# Design review: a nanobody against an Actinomycetes SRPBCC domain-containing protein

Target sequence: MPVISSTRDPEARSLTIVCEFAAPVERIWQLWEDPRQLEKWWCPEPFPATFETHDLTPGGTSSYYSTGPAGEFQRAWWATTAVDRPHRIEFDGGLADNDTKAPDPDGSMHGVVTFESVELGGRPATRLTAVTVFDSVPYLEKMLAMGHEEGSKMALNQIDGLLAEVLA

Starting nanobody (VHH): DVQLVESGGGLVQAGGSLRLSCAASGFTFSNSAIYWGRQAPGKGREWVSGINNNGGIIYYADSVKGRFTISRDNAKNTLYLQMNNLKPEDTALYYCARVVLNPHAYTYWGQGTQVTVSS

Modelled complex:
Amino acid sequence: MPVISSTRDPEARSLTIVCEFAAPVERIWQLWEDPRQLEKWWCPEPFPATFETHDLTPGGTSSYYSTGPAGEFQRAWWATTAVDRPHRIEFDGGLADNDTKAPDPDGSMHGVVTFESVELGGRPATRLTAVTVFDSVPYLEKMLAMGHEEGSKMALNQIDGLLAEVLA
Amino acid sequence: DVQLVESGGGLVQAGGSLRLSCAASGFTFSNSAIYWGRQAPGKGREWVSGINNNGGIIYYADSVKGRFTISRDNAKNTLYLQMNNLKPEDTALYYCARVVLNPHAYTYWGQGTQVTVSS
């Protein structure tokens, strides 16, 4: 299981998830940069994401939605604020109105994802750290109560399956 | 806050039937899609069936289609799964679940009810 820890910090309004992947940082970066790969893991099956746009450059925006087999549909967005390829992404994100794509007024999140080169068993590997900061305590409480932490971990744990497929 | 309590599991011979129930509280049941999932020993959880808020959209996994029927009673905040023609491979811990898309799919699981199908 790629996720090795998750930690809540209510005072900082944050959630930190740490993962280790048996692949080099350049490969893990592609899973975040390429919308066709990102779609395959960003949401747990059978609730796939579809990225209509995905601009992973500073000032770039991403627009996507997730769907479910019982007819669920929810739009979401990213706004990329900083990129240090292939080691760091900073972005804001949140839900969007399903019709207008307007950001949800209840709140948003700020994400910082780092990709560190490490060794696992003497082989090149990646330690990924995802820090999410929620813009208020009420919003943090709402998102955690709605299962944001577990959903994030389920999504990240899908990445190992993609690493096997792409190498083939 | 969110509580999902499953019941109706048990031991049954292959070819038999069971009806599972899930009592829901802590959210507006009539506005939510609700799912059944299951976990067999040594396997990950899998989705079995889902139903939208008014029953107009229903999902079944291929492995159970034609044998299982999902339904809901919004007046009683209760989800049901009628399981017919049970097979040994249906042996699992069965959970009801509320899924929220936000922005990942977030899942609230019940404690589960055991279904054991003997050959």

The site on this SRPBCC domain-containing protein took in the target's W42 to F47 loop, the strands and turn from Y64 to Q74, nearby L95, and a largely helical stretch around M146 to A155. The starting binder met the turn with CDR1 and CDR2, while CDR3 reached across the site. Numbering is sequential along each chain and follows no antibody scheme.

All structures and changes in binding described here were computed, not measured.

## Y35F

Binder Y35, in CDR1, lay against target F47, P69, A70 and E72, with hydrogen bonds to E72 and the A70 backbone. With phenylalanine there, predicted affinity decreased, and the starting design was retained. The complex could not be modelled reliably, but since phenylalanine lacks only the hydroxyl, the loss of those hydrogen bonds is the likely cause.

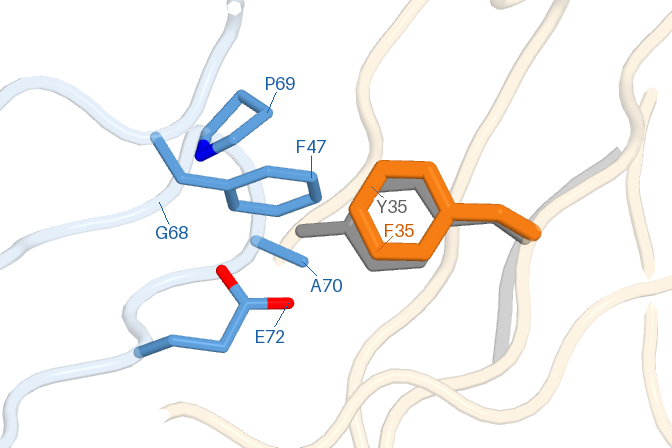
Y35F beside target F47, G68, P69, A70 and E72, with the old side chain gray, the new one orange and target residues blue. Here and below, any dashes link polar atoms that lie close in one sampled model; some don't hold up in repeat predictions, and the text doesn't count them.

## T107I

T107, in the binder's CDR3, had no consistent contact with the target. The isoleucine candidate outperformed the start in silico and became the best design so far. I107 reached target P44 and M154, nonpolar partners that probably suit it better than they suit threonine. Neighboring contacts also shifted, with the backbone of binder P103 gaining hydrogen bonds to target W42 and Y64.

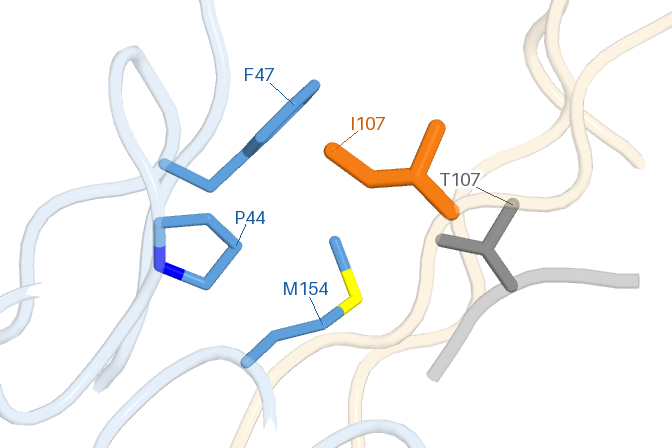
T107I with target P44, F47 and M154.

## P103I

Besides making those backbone bonds, binder P103 in CDR3 now touched target L95, M109, M143 and H148. Changing it to isoleucine brought a predicted gain, which was carried forward. I103 kept the bonds and added packing against target W42 and G94, while losing M143. A branched side chain may suit this largely nonpolar patch, or removing proline's ring may have let the loop settle better.

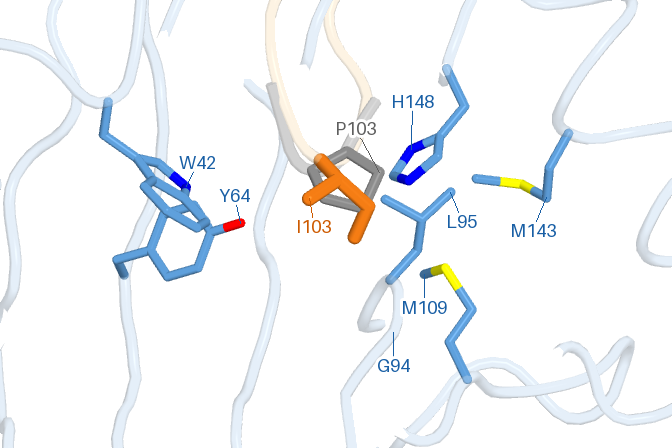
P103I among target W42, Y64, G94, L95, M109, M143 and H148.

## Y35R

This candidate put arginine in place of binder Y35, which still rested on target F47 and P69 and bonded to A70 and E72. The predicted loss was large, and tyrosine stayed. No dependable binding arrangement emerged. Although arginine could in principle pair with E72, a flexible, charged chain is probably a poor substitute for a ring holding a hydroxyl in place.

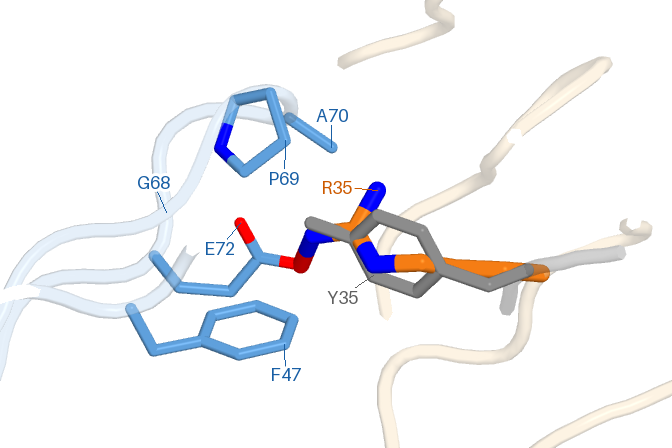
Y35R near target F47, P69, A70 and E72.

## N52D

Binder N52, in CDR2, touched target A70. Aspartate made the modelled interaction weaker and was not kept. D52 still touched A70, so the contacts do not explain the result. One possibility is that a negative charge is unwelcome near the turn, which is flanked by target E72.

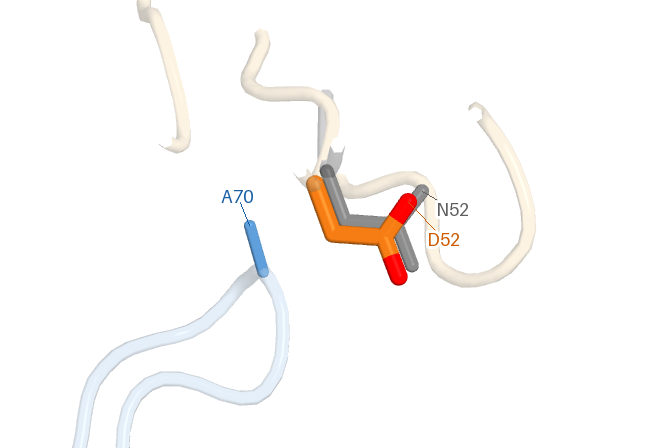
N52D next to target A70.

## I103V

Valine shortened binder I103, whose side chain met target W42, G94, L95, M109 and H148. Predicted affinity was essentially unchanged, and isoleucine remained. V103 preserved the backbone bonds to target W42 and Y64 but packed only against G94. The earlier gain at this position therefore probably owed more to replacing proline with a branched residue than to isoleucine's reach.

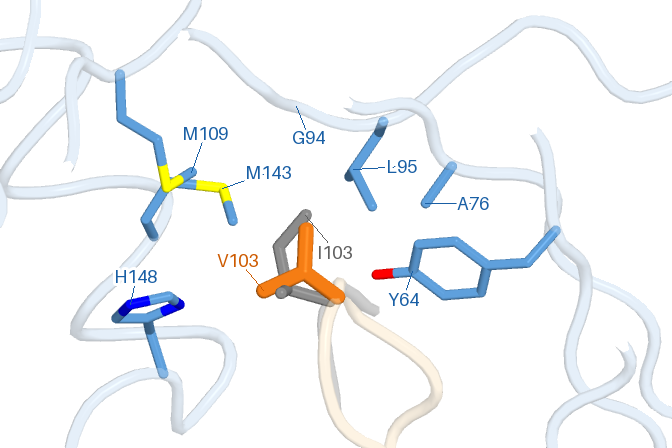
I103V with target Y64, G94, L95, M109 and H148.

## Y35N

Binder Y35, with its ring against target F47 and P69 and its bonds to A70 and E72, was changed to asparagine. The candidate underperformed by a wide margin in silico and was dropped. N35 only grazed target E72. Asparagine can form hydrogen bonds, but it appears too short to make them from here.

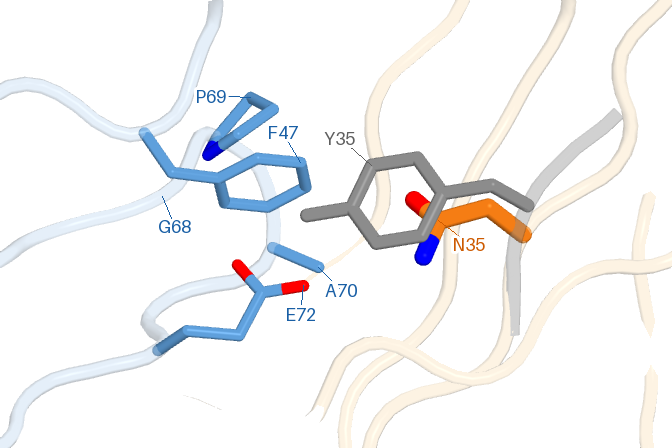
Y35N facing target F47, P69, A70 and E72.

## I34M + I58T

Neither binder I34 in CDR1 nor I58 in CDR2 made lasting contact with the target. The predicted effect of changing them together to methionine and threonine was positive, and both were carried forward. The new residues made no lasting contact either, leaving the gain unexplained. An indirect effect on the loops is possible, and neither change can be credited alone.

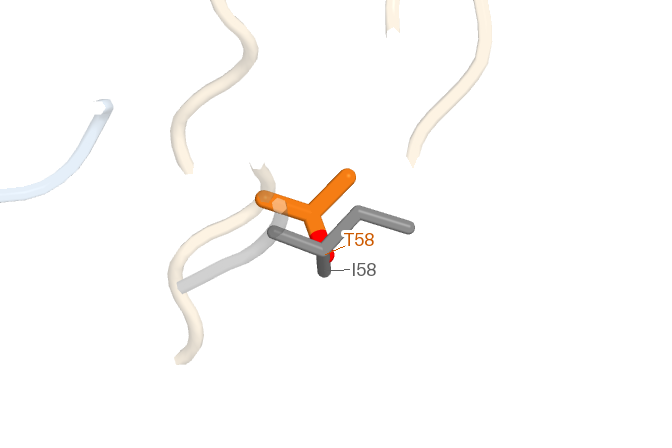
I58T, with no target residue close enough to be drawn.

## V100I

In the binder's CDR3, V100 leaned on target M146. Predicted affinity increased with isoleucine, making this the best design so far. I100 had the same partner, but its neighbors rearranged. Binder Y106 gained contact with target M146 and a hydrogen bond to H148, and binder N102 took over target L95 from I103 while losing its bond to the M146 backbone. The added carbon may have improved the fit directly or through these shifts.

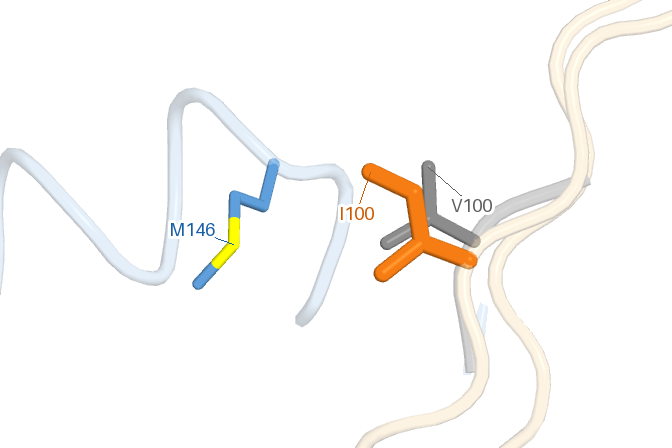
V100I against target M146.

## A105G

Binder A105, in CDR3, sat against target P44 and F47. With glycine, the modelled interaction became much weaker, so alanine was retained. G105 made only marginal contact with target P44 and G151. The methyl group probably fills a small nonpolar space, and glycine may also have loosened the loop.

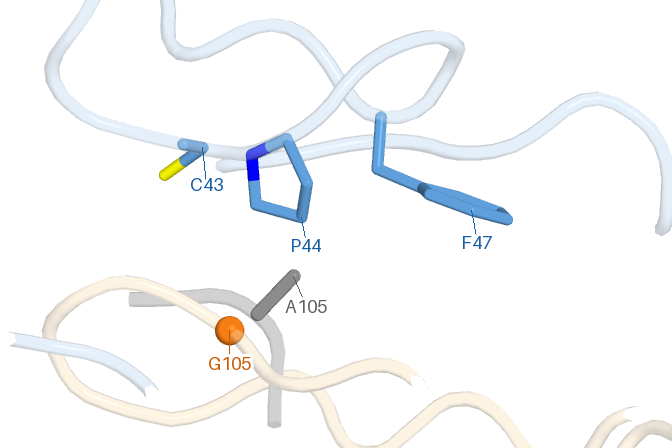
A105G beside target C43, P44 and F47.

## Y59W

Tryptophan replaced binder Y59, a CDR2 residue resting on target P69. The result was a predicted loss, and the change was discarded. W59 still met P69 and found no new partner. The larger ring may have nudged the binder's position, since binder Y106 lost its contact with target H148.

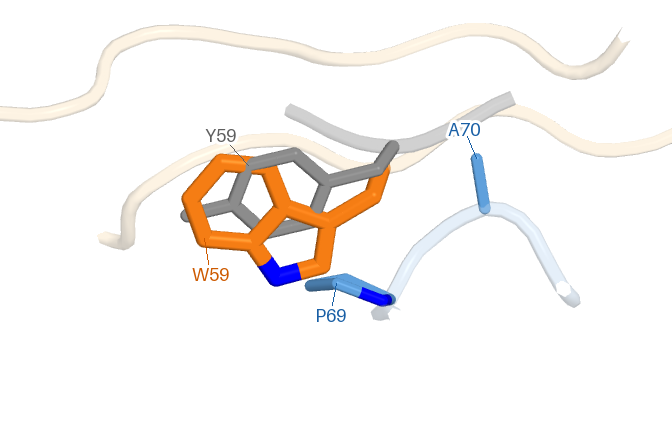
Y59W with target P69 and A70.

## Y106F

Binder Y106, in CDR3, lay along target M146, G147, H148 and G151 and hydrogen-bonded to H148. The phenylalanine candidate performed about equally in silico, and tyrosine stayed. F106 lacked the bond but covered target M143, M146, G147 and H148, while binder R98 gained a bond to the M146 backbone. The hydroxyl thus seems dispensable here, or readily compensated.

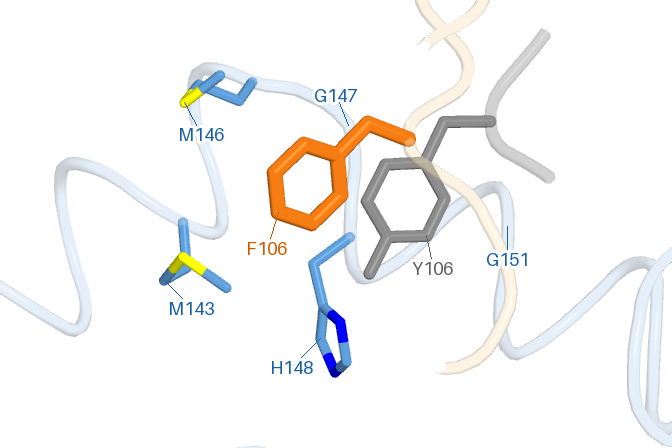
Y106F along target M143, M146, G147, H148 and G151.

## I51M

Binder I51, in CDR2, only brushed target A70. Predicted affinity decreased sharply with methionine, which was not adopted. M51 was just as peripheral, so direct contact cannot account for the loss. This position usually faces into a nanobody's core, and isoleucine may support the shape of CDR2.

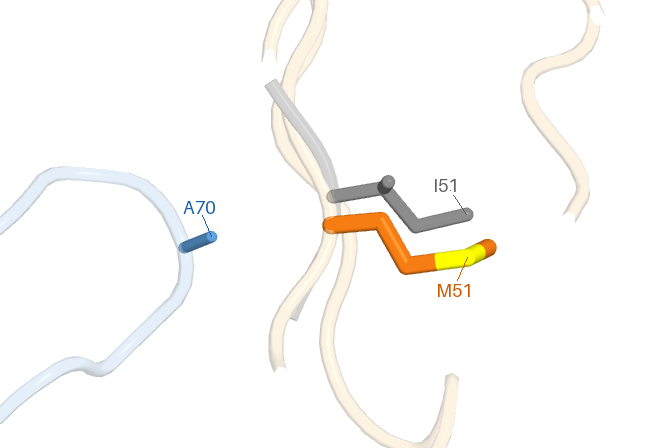
I51M near target A70.

## Y35T

Threonine was placed at binder Y35, then in contact with target F47 and P69 and bonded to A70 and E72. The predicted effect was strongly negative, and the best design so far stood. T35 had no persistent target contact, and binder I103 lost its backbone bond to target W42. Together with phenylalanine, arginine and asparagine, this suggests that the position needs both the ring and its hydroxyl.

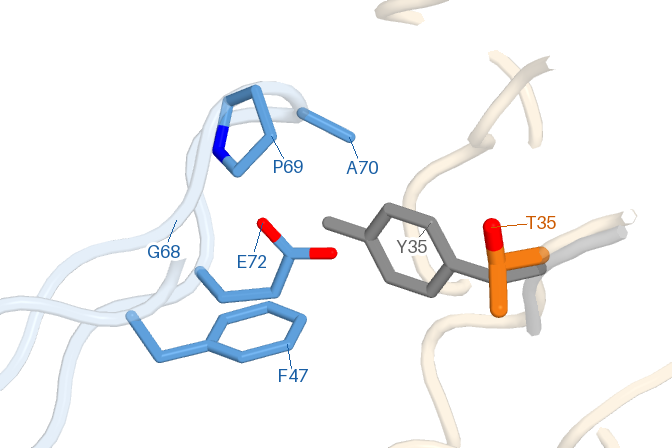
Y35T opposite target F47, P69, A70 and E72.

## V99N

Binder V99, in CDR3, made a nonpolar contact with target F47. Asparagine produced a large predicted loss and was set aside. N99 still touched F47 and even added a hydrogen bond to target E72. That bond probably did not repay the cost of taking an amide out of water and placing it against an aromatic ring.

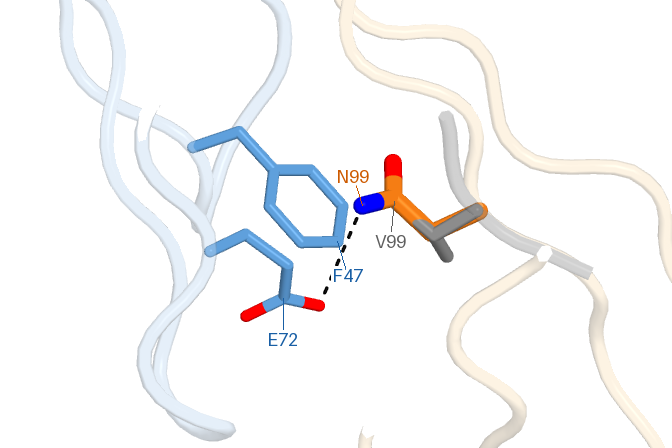
V99N with target F47 and E72.

## L101G

Glycine removed the side chain of binder L101, which reached from CDR3 to target F47, S66, T67, E72 and F73. The modelled interaction got far weaker, and leucine was kept. The binder could not be placed with confidence, so the new contacts are unknown. Lost packing and a more flexible loop are both plausible causes.

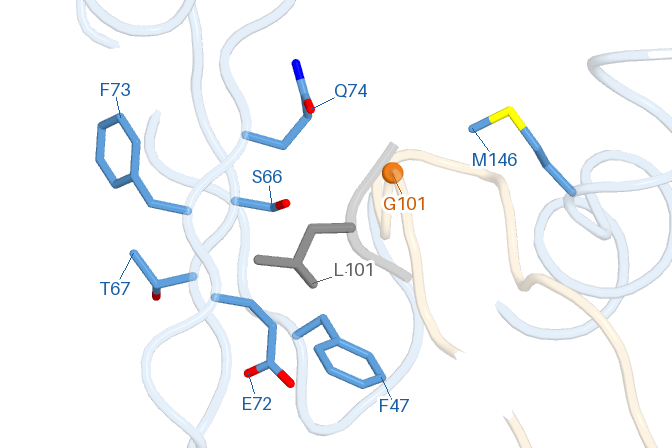
L101G among target F47, S66, T67, E72, F73 and Q74.

## L101I

The same binder leucine, lodged between target F47 and the strands bearing S66 and F73, was changed to isoleucine. This candidate underperformed in silico and was not carried forward. I101 held on to target F47, S66, T67 and E72 but not F73. Shape seems to matter as well as bulk, with branching nearer the backbone fitting less well.

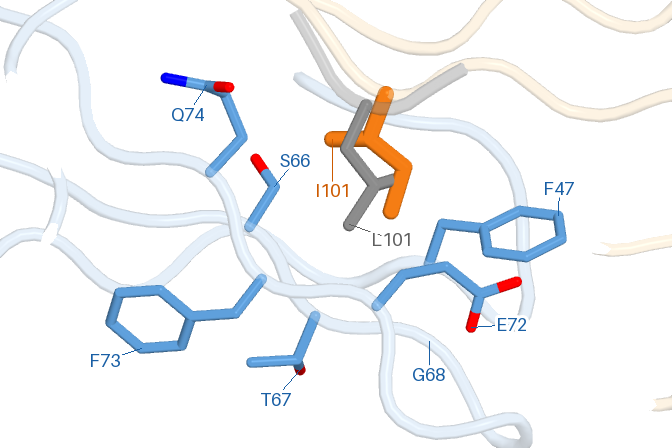
L101I among target F47, S66, T67, E72, F73 and Q74.

## The final design: I34M + I58T + V100I + P103I + T107I

The best design overall was the candidate that added V100I. It far outperformed the start in silico, and its interface was predicted with confidence.

Final sequence: DVQLVESGGGLVQAGGSLRLSCAASGFTFSNSAMYWGRQAPGKGREWVSGINNNGGITYYADSVKGRFTISRDNAKNTLYLQMNNLKPEDTALYYCARVILNIHAYIYWGQGTQVTVSS

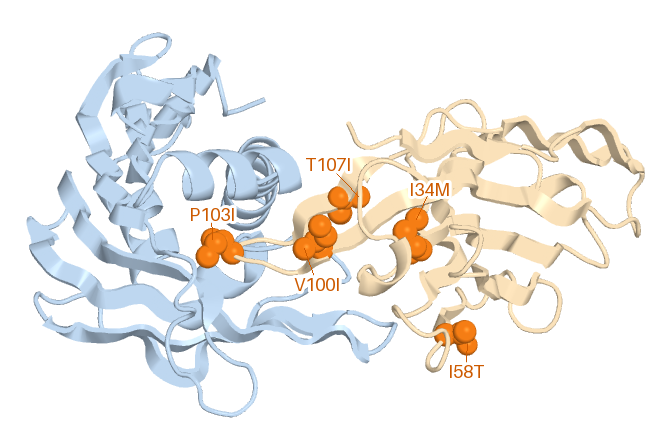
The final complex, with the target pale blue, the binder pale orange and side chains that differ from the start as orange spheres.

## What this target wants from a binder

The predictions favor nonpolar packing around target F47, supplied by binder Y35, W47, V99, L101, A105 and I107. Tyrosine at binder position 35 was preferred to every alternative tried, probably because it combines that packing with hydrogen bonds to target E72 and the A70 backbone. In CDR3, the preferences were for nonpolar valine at 99, leucine's shape at 101, alanine's methyl at 105 and isoleucine over threonine at 107.

Toward the target's helical stretch, the predictions favor isoleucine at binder position 100, against target M146. They accept isoleucine or valine at 103, with its backbone bonded to target W42 and Y64, and tyrosine or phenylalanine at 106. Binder H104 also bonded to target W42 but, like binder W47, was never varied. Away from the interface, binder M34 and T58 were favored as a pair.

The predictions argue against replacing binder Y35, and against glycine at 101 or 105, a polar amide at 99, aspartate at 52 and tryptophan at 59. They also favor keeping binder I51, despite how little of the target it touched.